Antibody mutations at the surface of a bacterial IS110 family transposase

The surface this antibody Fv covers on a bacterial IS110 family transposase takes in a helix, the loop after it and neighboring strands, with hydrophobic side chains lying among charged ones.

Target sequence: MKFYIKQHKYYCSIDLHTRSMYVCILDSKSQVKFHKNIKTSPDALMKAIKPYLDDLVVAHVLPALGSRFL

Starting antibody: VH: EVKLEESGGGLVQPGGSMKLSCATSGFTSVYYSVDWVRQSPEKGLEWVAEIMTFLGFSATYYAESVKGRFTISRDDSKRRVYLQMNTLRAEDTGIYYCTGNQQGIRGFAYWGQGTLVTVSA VL: DVVMTQTPLSLPVSLGNQASISCRSSQSLVDENGNTYLHWYLQKPGQSPKLLIYKVSNRYSGVPDRFSGSGSGTDFTLKISRVEAEDLGVYFCSQTSLDSSTFGSGTKLEIK

The predicted pose of the binder on its target:
């Protein structure tokens, strides 16, 4: 039941753990733009995503959102 | 619709402190930023500080002229962003705007009305 | 730090004529992904600045098509094809980097 699904330039997926998170950013052609395990910290996350903020959507976050990290 | 409203400006002596507040509403993206930009006749528009937010994480950035003296922070429960200004100098005088952006632009898309800060004996 | 230089500082123009404002940066504004975060603002008398153009040439919502932006690298231009009375004010360019922003000194558009 969808009228329109907007394509985005970048898709971000995060596998979040207490001390580290695995961040993957793909473009609209599924090419890897960023794919690293980084420290679980705001500064590390912002540095990773900032070059891609033109049109970034979060595809999924594991574990499921609702945690105190958000 | 994003709305920003500043408060807390006024007169303060050099070396004094002041805390500005920005009421925020209407941000809908998982990413947004709130910035302080000030304006004076001598310097024109000058970016002061940024707090950017992504998925509940926040990072802060400061202009060199205010590092160590100013602190930007947020309180999500009150939907406010603050600028704590310490060790104020005459050159900090100006109209302080709360500005903001959400993804796609990286410019200052939303502006409050401004609050005047005067640092004078 | 990136320095933004605007010319002219004052621009008198007759209604209906074209106006052109220049902005030059001290270093290239092109990032590693090919994006250029150069923006234009208008501050009308007694008002806060408002975004006109973002990322060199993109008109912000509600901005008339008589406003256009162009340029690359270090040299950028805002053009107003047919100046109207409501275009009066001060125009600023700015750049945004990953950890800072800087503004030009402004260009005051005056109607003759």
């Amino acid at each position: 039941m969808k009228f329109y699904i907007k394509q985005h330039k970048y898709y971000c997926s995060i596998d979040l753990h207490t001390r580290s998170m695995y961040v993957c950013i793909l473009d609209s052609k599924s090419q890897v733009k960023f794919h690293k395990n980084i420290k679980t910290s705001p500064d590390a996350l912002m540095k990773a995503i900032k070059p891609y903020l033109d049109d970034l959507v979060v595809a999924h976050v594991l574990p499921a959102l609702g945690s105190r990290f958000l | 619709e994003v709305k920003l409203e500043e408060s807390g400006g006024g007169l303060v002596q050099p070396g004094g402190s002041m805390k500005l507040s920005c009421a925020t509403s209407g941000f809908t993206s998982v990413y947004y930023s709130v910035d302080w930009v000030r304006q004076s006749p001598e310097k024109g528009l000058e970016w002061v500080a940024e707090i950017m937010t992504f998925l509940g994480f926040s990072a802060t950035y400061y202009a060199e002229s205010v590092k160590g003296r100013f602190t930007i922070s947020r309180d999500d429960s009150k939907r406010r962003v603050y600028l704590q200004m310490n060790t104020l100098r005459a050159e900090d005088t100006g109209i302080y705007y709360c500005t903001g952006n959400q993804q796609g632009i990286r410019g200052f898309a939303y502006w409050g009305q401004g609050t005047l800060v005067t640092v004078s004996a | 730090d990136v320095v933004m230089t605007q010319t002219p500082l004052s621009l008198p123009v007759s209604l209906g004529n074209q106006a052109s404002i220049s902005c030059r940066s001290s270093q290239s504004l092109v990032d590693e992904n090919g994006n250029t975060y150069l923006h234009w603002y208008l501050q009308k008398p007694g008002q806060s600045p408002k975004l006109l153009i973002y990322k060199v040439s993109n008109r912000y919502s509600g901005v008339p098509d008589r406003f256009s932006g162009s340029g690359s690298g270090t040299d950028f231009t805002l053009k107003i094809s047919r100046v109207e009375a409501e275009d009066l004010g001060v125009y600023f360019c700015s750049q945004t980097s990953l950890d800072s922003s800087t503004f030009g000194s402004g260009t005051k558009l005056e109607i003759k």

Antibody residues are marked heavy or light and numbered sequentially along each chain; all others belong to the target. At the outset, heavy F54, L55 and F57 in CDR-H2 cover hydrophobic parts of the target, while CDR-H3 and the light chain meet the stretch from K50 to L56, largely through polar contacts.

Each design is compared with its parent, the best design so far. All structures and all gains or losses in binding are computed predictions that no measurement has confirmed.

1. What does one extra carbon do in CDR-H1, with heavy V30→I? Prediction: the design is level with its parent in silico, and the mutation is set aside. Valine only grazes target V58, whereas isoleucine rests against it. Elsewhere, heavy M52 gains contact with target L53, but light K55 comes near the like charge of target K9, so small gains and costs may cancel.

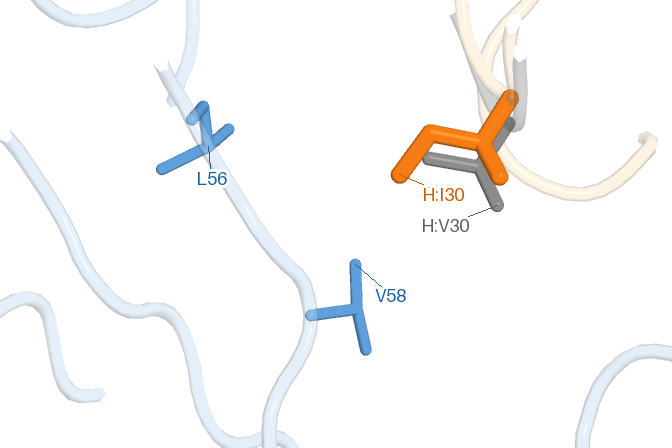
Heavy V30→I is shown beside L56 and V58, with the old side chain gray, the new one orange and target residues blue. Dashes in these pictures mark polar contacts in a single prediction; the description keeps to bonds found in a majority of the models.

2. How does a polar amide fare in CDR-H2, with heavy M52→Q? Prediction: the modelled interaction is essentially unchanged, and the parent stays. Methionine lies against target M46 and K50, while glutamine keeps only M46. The contact with K50 therefore seems to contribute little from this position.

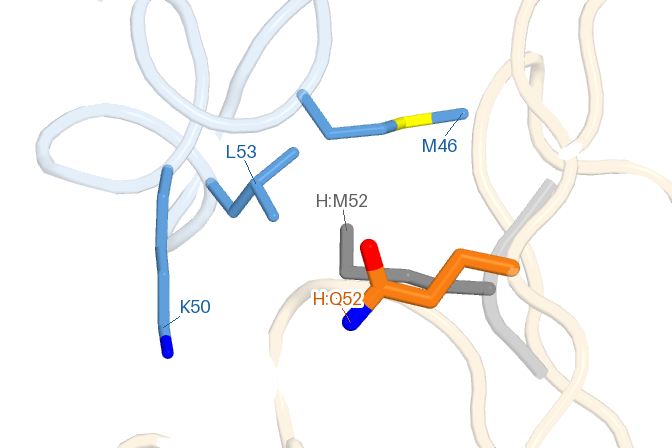
Heavy M52→Q is shown with target M46, K50 and L53.

3. What happens when heavy F54→I trades a CDR-H2 ring for a branched side chain? Prediction: the design underperforms by a wide margin in silico and is dropped. Phenylalanine nestles among target L45, M46 and I49 in the helix and L56 and V58 in the strand. With isoleucine, no reliable bound arrangement emerges. A smaller side chain plausibly cannot span this hydrophobic patch.

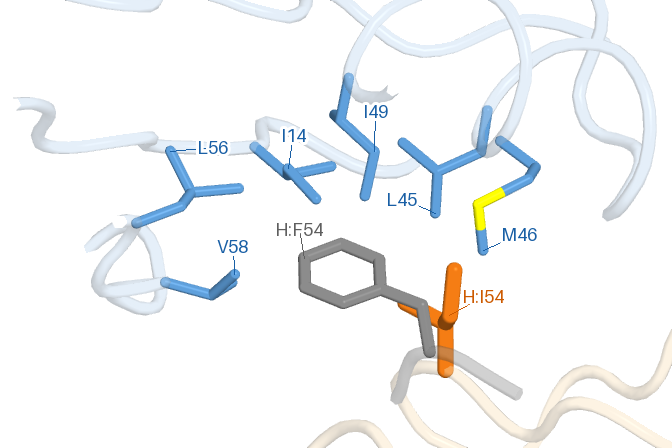
Heavy F54→I is shown with target I14, L45, M46, I49, L56 and V58.

4. And if the ring stays but gains a hydroxyl, with heavy F54→Y? Prediction: the modelled interaction gets weaker, so phenylalanine remains. The antibody cannot be placed with confidence, leaving no new contacts to inspect. Since the original ring has nonpolar neighbors, a likely cost is burying a hydroxyl without a hydrogen-bond partner.

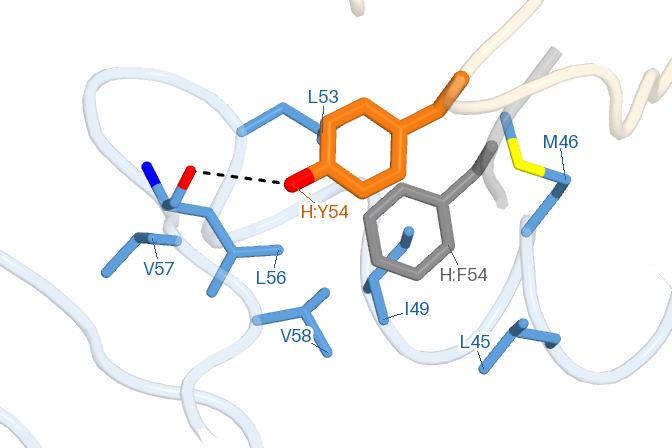
Heavy F54→Y appears among target residues including L45, M46, I49, L56 and V58.

5. What follows from making a CDR-L1 residue aromatic, with light N33→F? Prediction: the design roughly ties with the parent and is not kept. Asparagine's hydrogen bond to the backbone of target P51 gives way to ring packing against that proline. Heavy Y61 gains a hydrogen bond to target D43 and light L98 reaches target K47, while heavy A59 loses touch with target M46. The exchange appears to be about even.

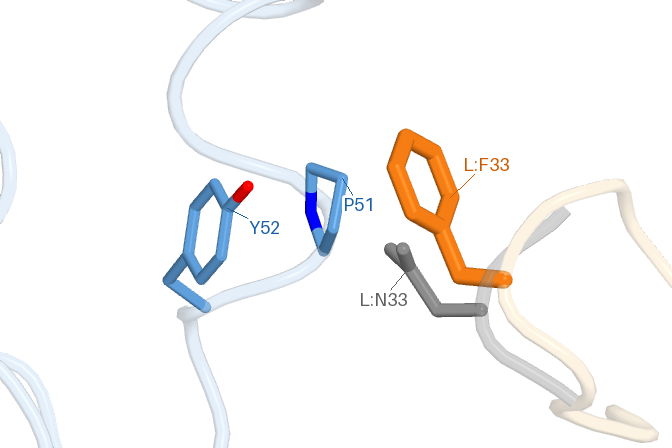
Light N33→F is shown near target P51 and Y52, with the old binder superimposed on the new pose.

6. How does the interface respond to more bulk in CDR-H2, with heavy A59→I? Prediction: this design underperforms in silico, and alanine stays. Its methyl group touches target M46 in the parent, but the isoleucine variant yields no trustworthy complex. There may be too little room beside the helix for a branched side chain.

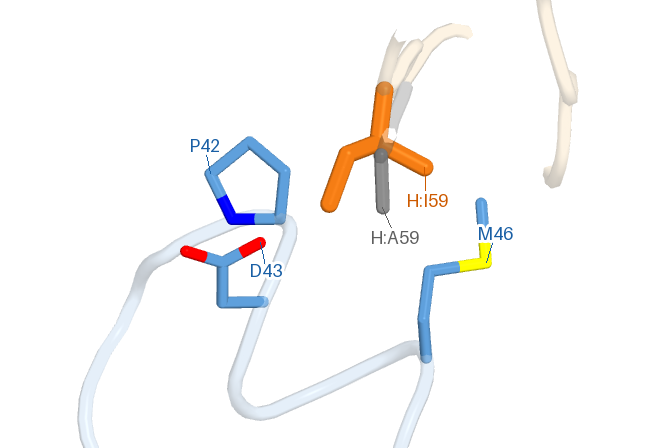
Heavy A59→I is shown with target P42, D43 and M46.

7. What would you expect from an acid in CDR-L1, with light Y37→E? Prediction: the modelled interaction gets stronger, and this design becomes the parent. Tyrosine hydrogen-bonds to target D54, whereas glutamate has no consistent contact with the target. The gains lie elsewhere: light N33 settles against target P51, light S97 forms a backbone hydrogen bond to target K50, and light L98 meets target K47. Replacing the ring may let the light chain seat differently, though the glutamate's own contacts do not explain the result.

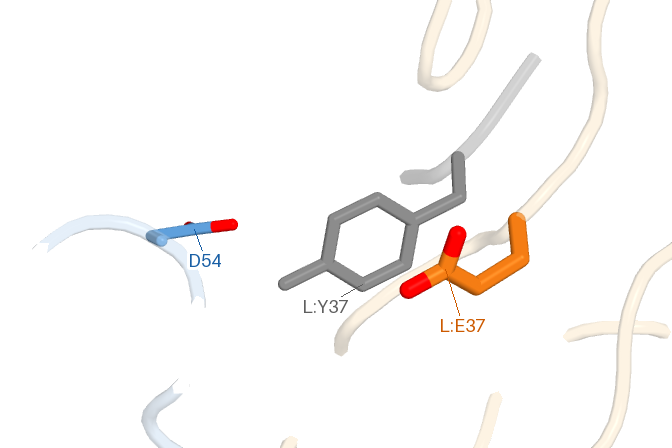
Light Y37→E is shown with target D54.

8. Which way does heavy Q103→M, replacing an amide with a thioether in CDR-H3, move things? Prediction: the design outperforms its parent in silico and is carried forward. Glutamine touches target L53 and L56 and hydrogen-bonds to the L56 backbone. Methionine keeps both leucine contacts without that bond. Heavy G104 also loses its backbone bond to target D54, while heavy F57 gains contact with target L16. A nonpolar side chain beside these leucines may be worth more than the lost bonds, since burying an amide means stripping away its water.

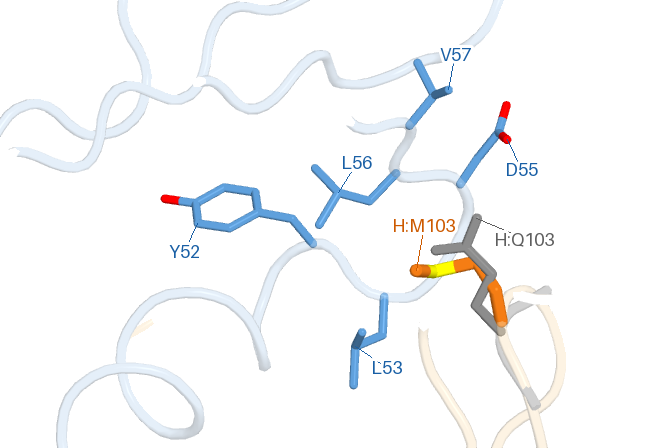
Heavy Q103→M appears with target Y52, L53, D55, L56 and V57.

9. Next door in CDR-H3, what comes of adding a hydrophobic side chain with heavy G104→I? Prediction: the modelled interaction gets much weaker, and the parent stands. Glycine makes a backbone-to-backbone hydrogen bond with target L53. Isoleucine leaves the complex without a dependable structure, perhaps because it restricts the loop shape behind that bond.

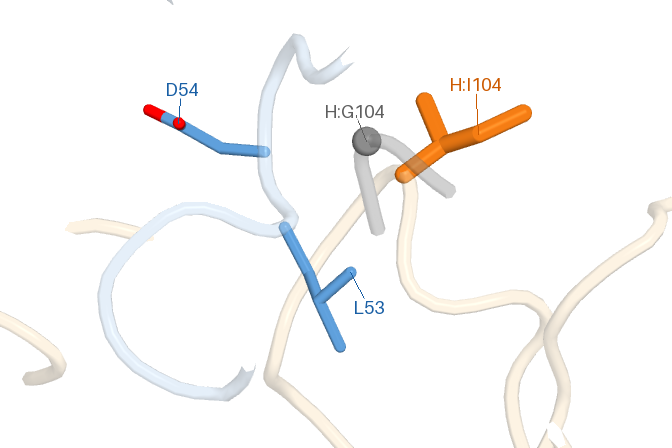
Heavy G104→I is shown beside target L53 and D54.

10. What about an aromatic residue there, with heavy G104→Y? Prediction: the design underperforms the parent in silico and is discarded. The backbone bond to target L53 survives and tyrosine adds contact with target D55, but heavy F57 loses target L16. The local addition may come at the price of a poorer fit elsewhere.

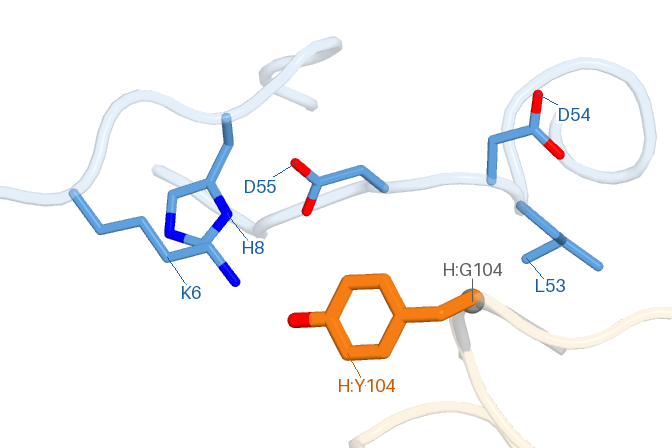
Heavy G104→Y is shown with target K6, H8, L53, D54 and D55.

11. How does heavy F54→Y fare now that the parent carries light E37 and heavy M103? Prediction: it underperforms severely in silico and is not adopted. Phenylalanine still occupies the patch formed by target L45, M46, I49, L56 and V58, and tyrosine again gives no credible placement. The mutations elsewhere apparently do nothing to accommodate the hydroxyl.

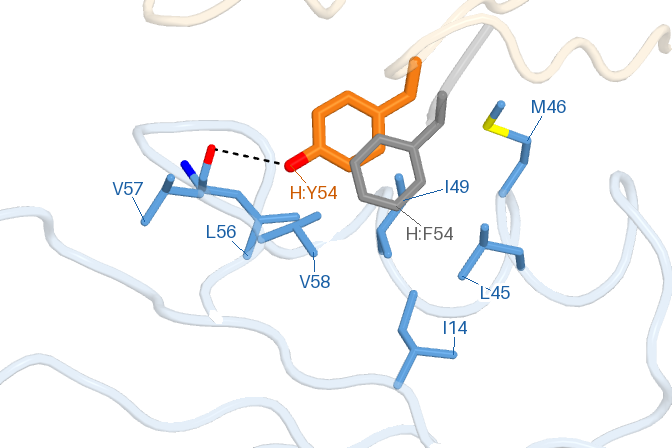
Heavy F54→Y appears with target residues including I14, L45, M46, I49 and V58.

12. What does swapping one positive residue for another do in CDR-H3, with heavy R106→K? Prediction: the modelled interaction gets weaker, so arginine is retained. In this parent, arginine leans on target L53 and sits near the like charge of target K50. Lysine instead contacts target D54 and forms a salt bridge. Charge alone would suggest a gain, so the lost leucine contact may matter more, but the contacts do not settle the question.

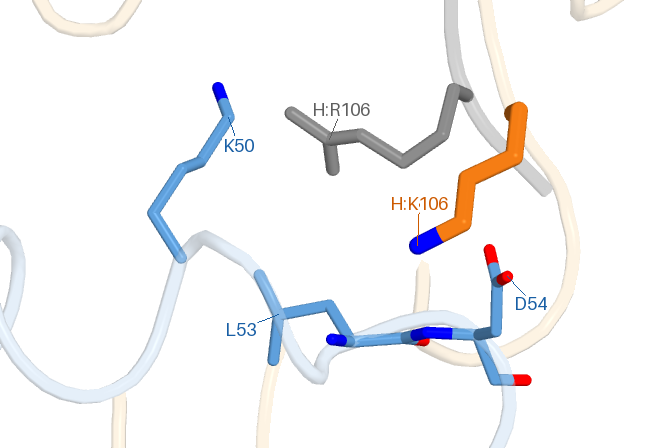
Heavy R106→K is shown with target K50, L53 and D54.

13. Where does a larger ring system in CDR-H2 lead, with heavy F57→W? Prediction: the design outperforms the parent in silico and replaces it. Phenylalanine touches target L16, P42 and L45. Tryptophan keeps L16 and L45, gives up P42, and reaches S67, hydrogen-bonding to its backbone. Light N33 also gains contact with target Y52. The indole probably suits this spot by offering both a broad hydrophobic face and an NH donor.

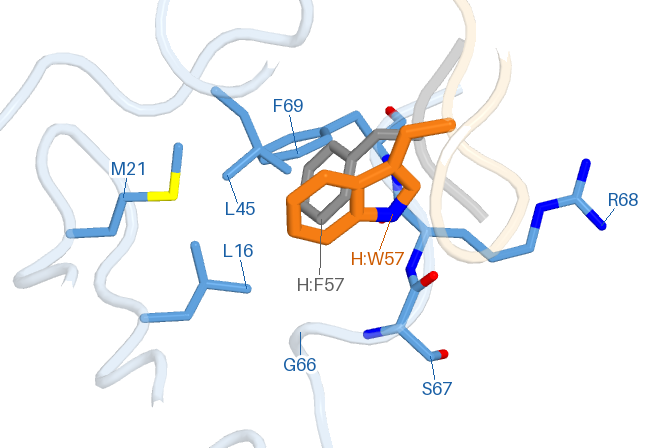
Heavy F57→W appears with target residues including L16, M21, L45, S67 and F69.

14. What is the effect of leucine in place of a CDR-H2 ring, with heavy F54→L? Prediction: the modelled interaction gets far weaker, and phenylalanine is kept. The parent's ring bridges target L45, M46 and I49 to L56 and V58, while leucine produces no convincing bound structure. Taken with isoleucine and tyrosine, this suggests that the site needs a side chain that is large, flat and nonpolar all at once.

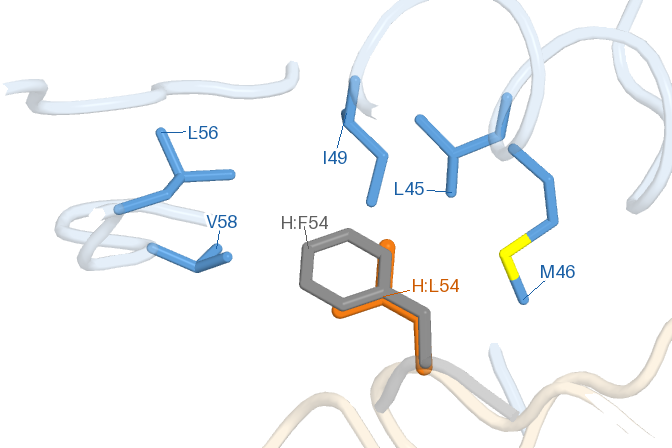
Heavy F54→L is shown with target L45, M46, I49, L56 and V58.

15. How does a small polar side chain behave in CDR-H3, with heavy G104→S? Prediction: the design underperforms greatly in silico, leaving the parent in place. Serine preserves glycine's backbone bond to target L53, yet heavy W57 loses target L16 and heavy M103 loses a contact with target D55. Because serine, isoleucine and tyrosine all fall short, glycine's backbone freedom is a likelier explanation than size alone.

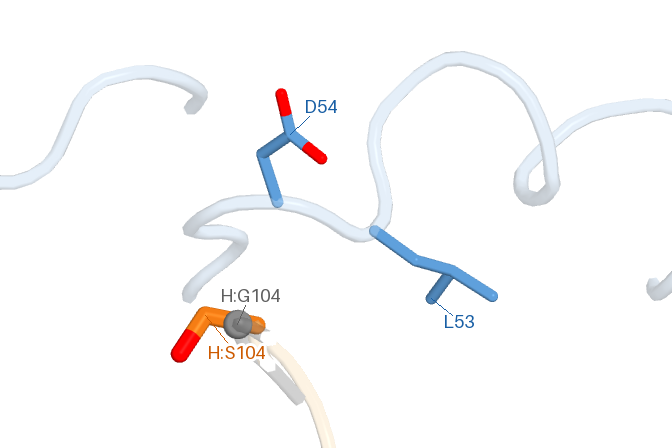
Heavy G104→S is shown beside target L53 and D54.

The best design overall is design 13, which combines light Y37→E with heavy Q103→M/F57→W. It far outperforms the starting antibody in silico, although its interface is predicted with only moderate confidence.

Final antibody: VH: EVKLEESGGGLVQPGGSMKLSCATSGFTSVYYSVDWVRQSPEKGLEWVAEIMTFLGWSATYYAESVKGRFTISRDDSKRRVYLQMNTLRAEDTGIYYCTGNQMGIRGFAYWGQGTLVTVSA VL: DVVMTQTPLSLPVSLGNQASISCRSSQSLVDENGNTELHWYLQKPGQSPKLLIYKVSNRYSGVPDRFSGSGSGTDFTLKISRVEAEDLGVYFCSQTSLDSSTFGSGTKLEIK

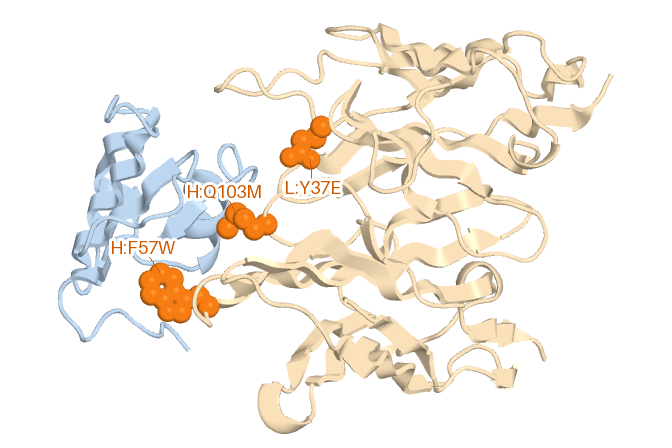
The whole final complex is shown with the target pale blue, the binder pale orange and side chains that differ from the start as orange spheres.

So what does this target want from a binder? The predictions favor a hydrophobic core, with phenylalanine at heavy 54 between the target's helix and strand, tryptophan at heavy 57 reaching L16, L45 and the S67 backbone, and methionine at heavy 103 against L53 and L56. Around that core, they favor glycine at heavy 104, a small alanine at heavy 59 and arginine at heavy 106. Glutamate is preferred to tyrosine at light 37, apparently for indirect reasons, while heavy 30, heavy 52 and light 33 tolerate the replacements tried without benefit.

The predictions argue against aliphatic or hydroxyl-bearing replacements at heavy 54, a side chain at heavy 104, branched bulk at heavy 59 and lysine at heavy 106. On this surface, they favor preserving hydrophobic fit and loop shape over adding an isolated contact or salt bridge.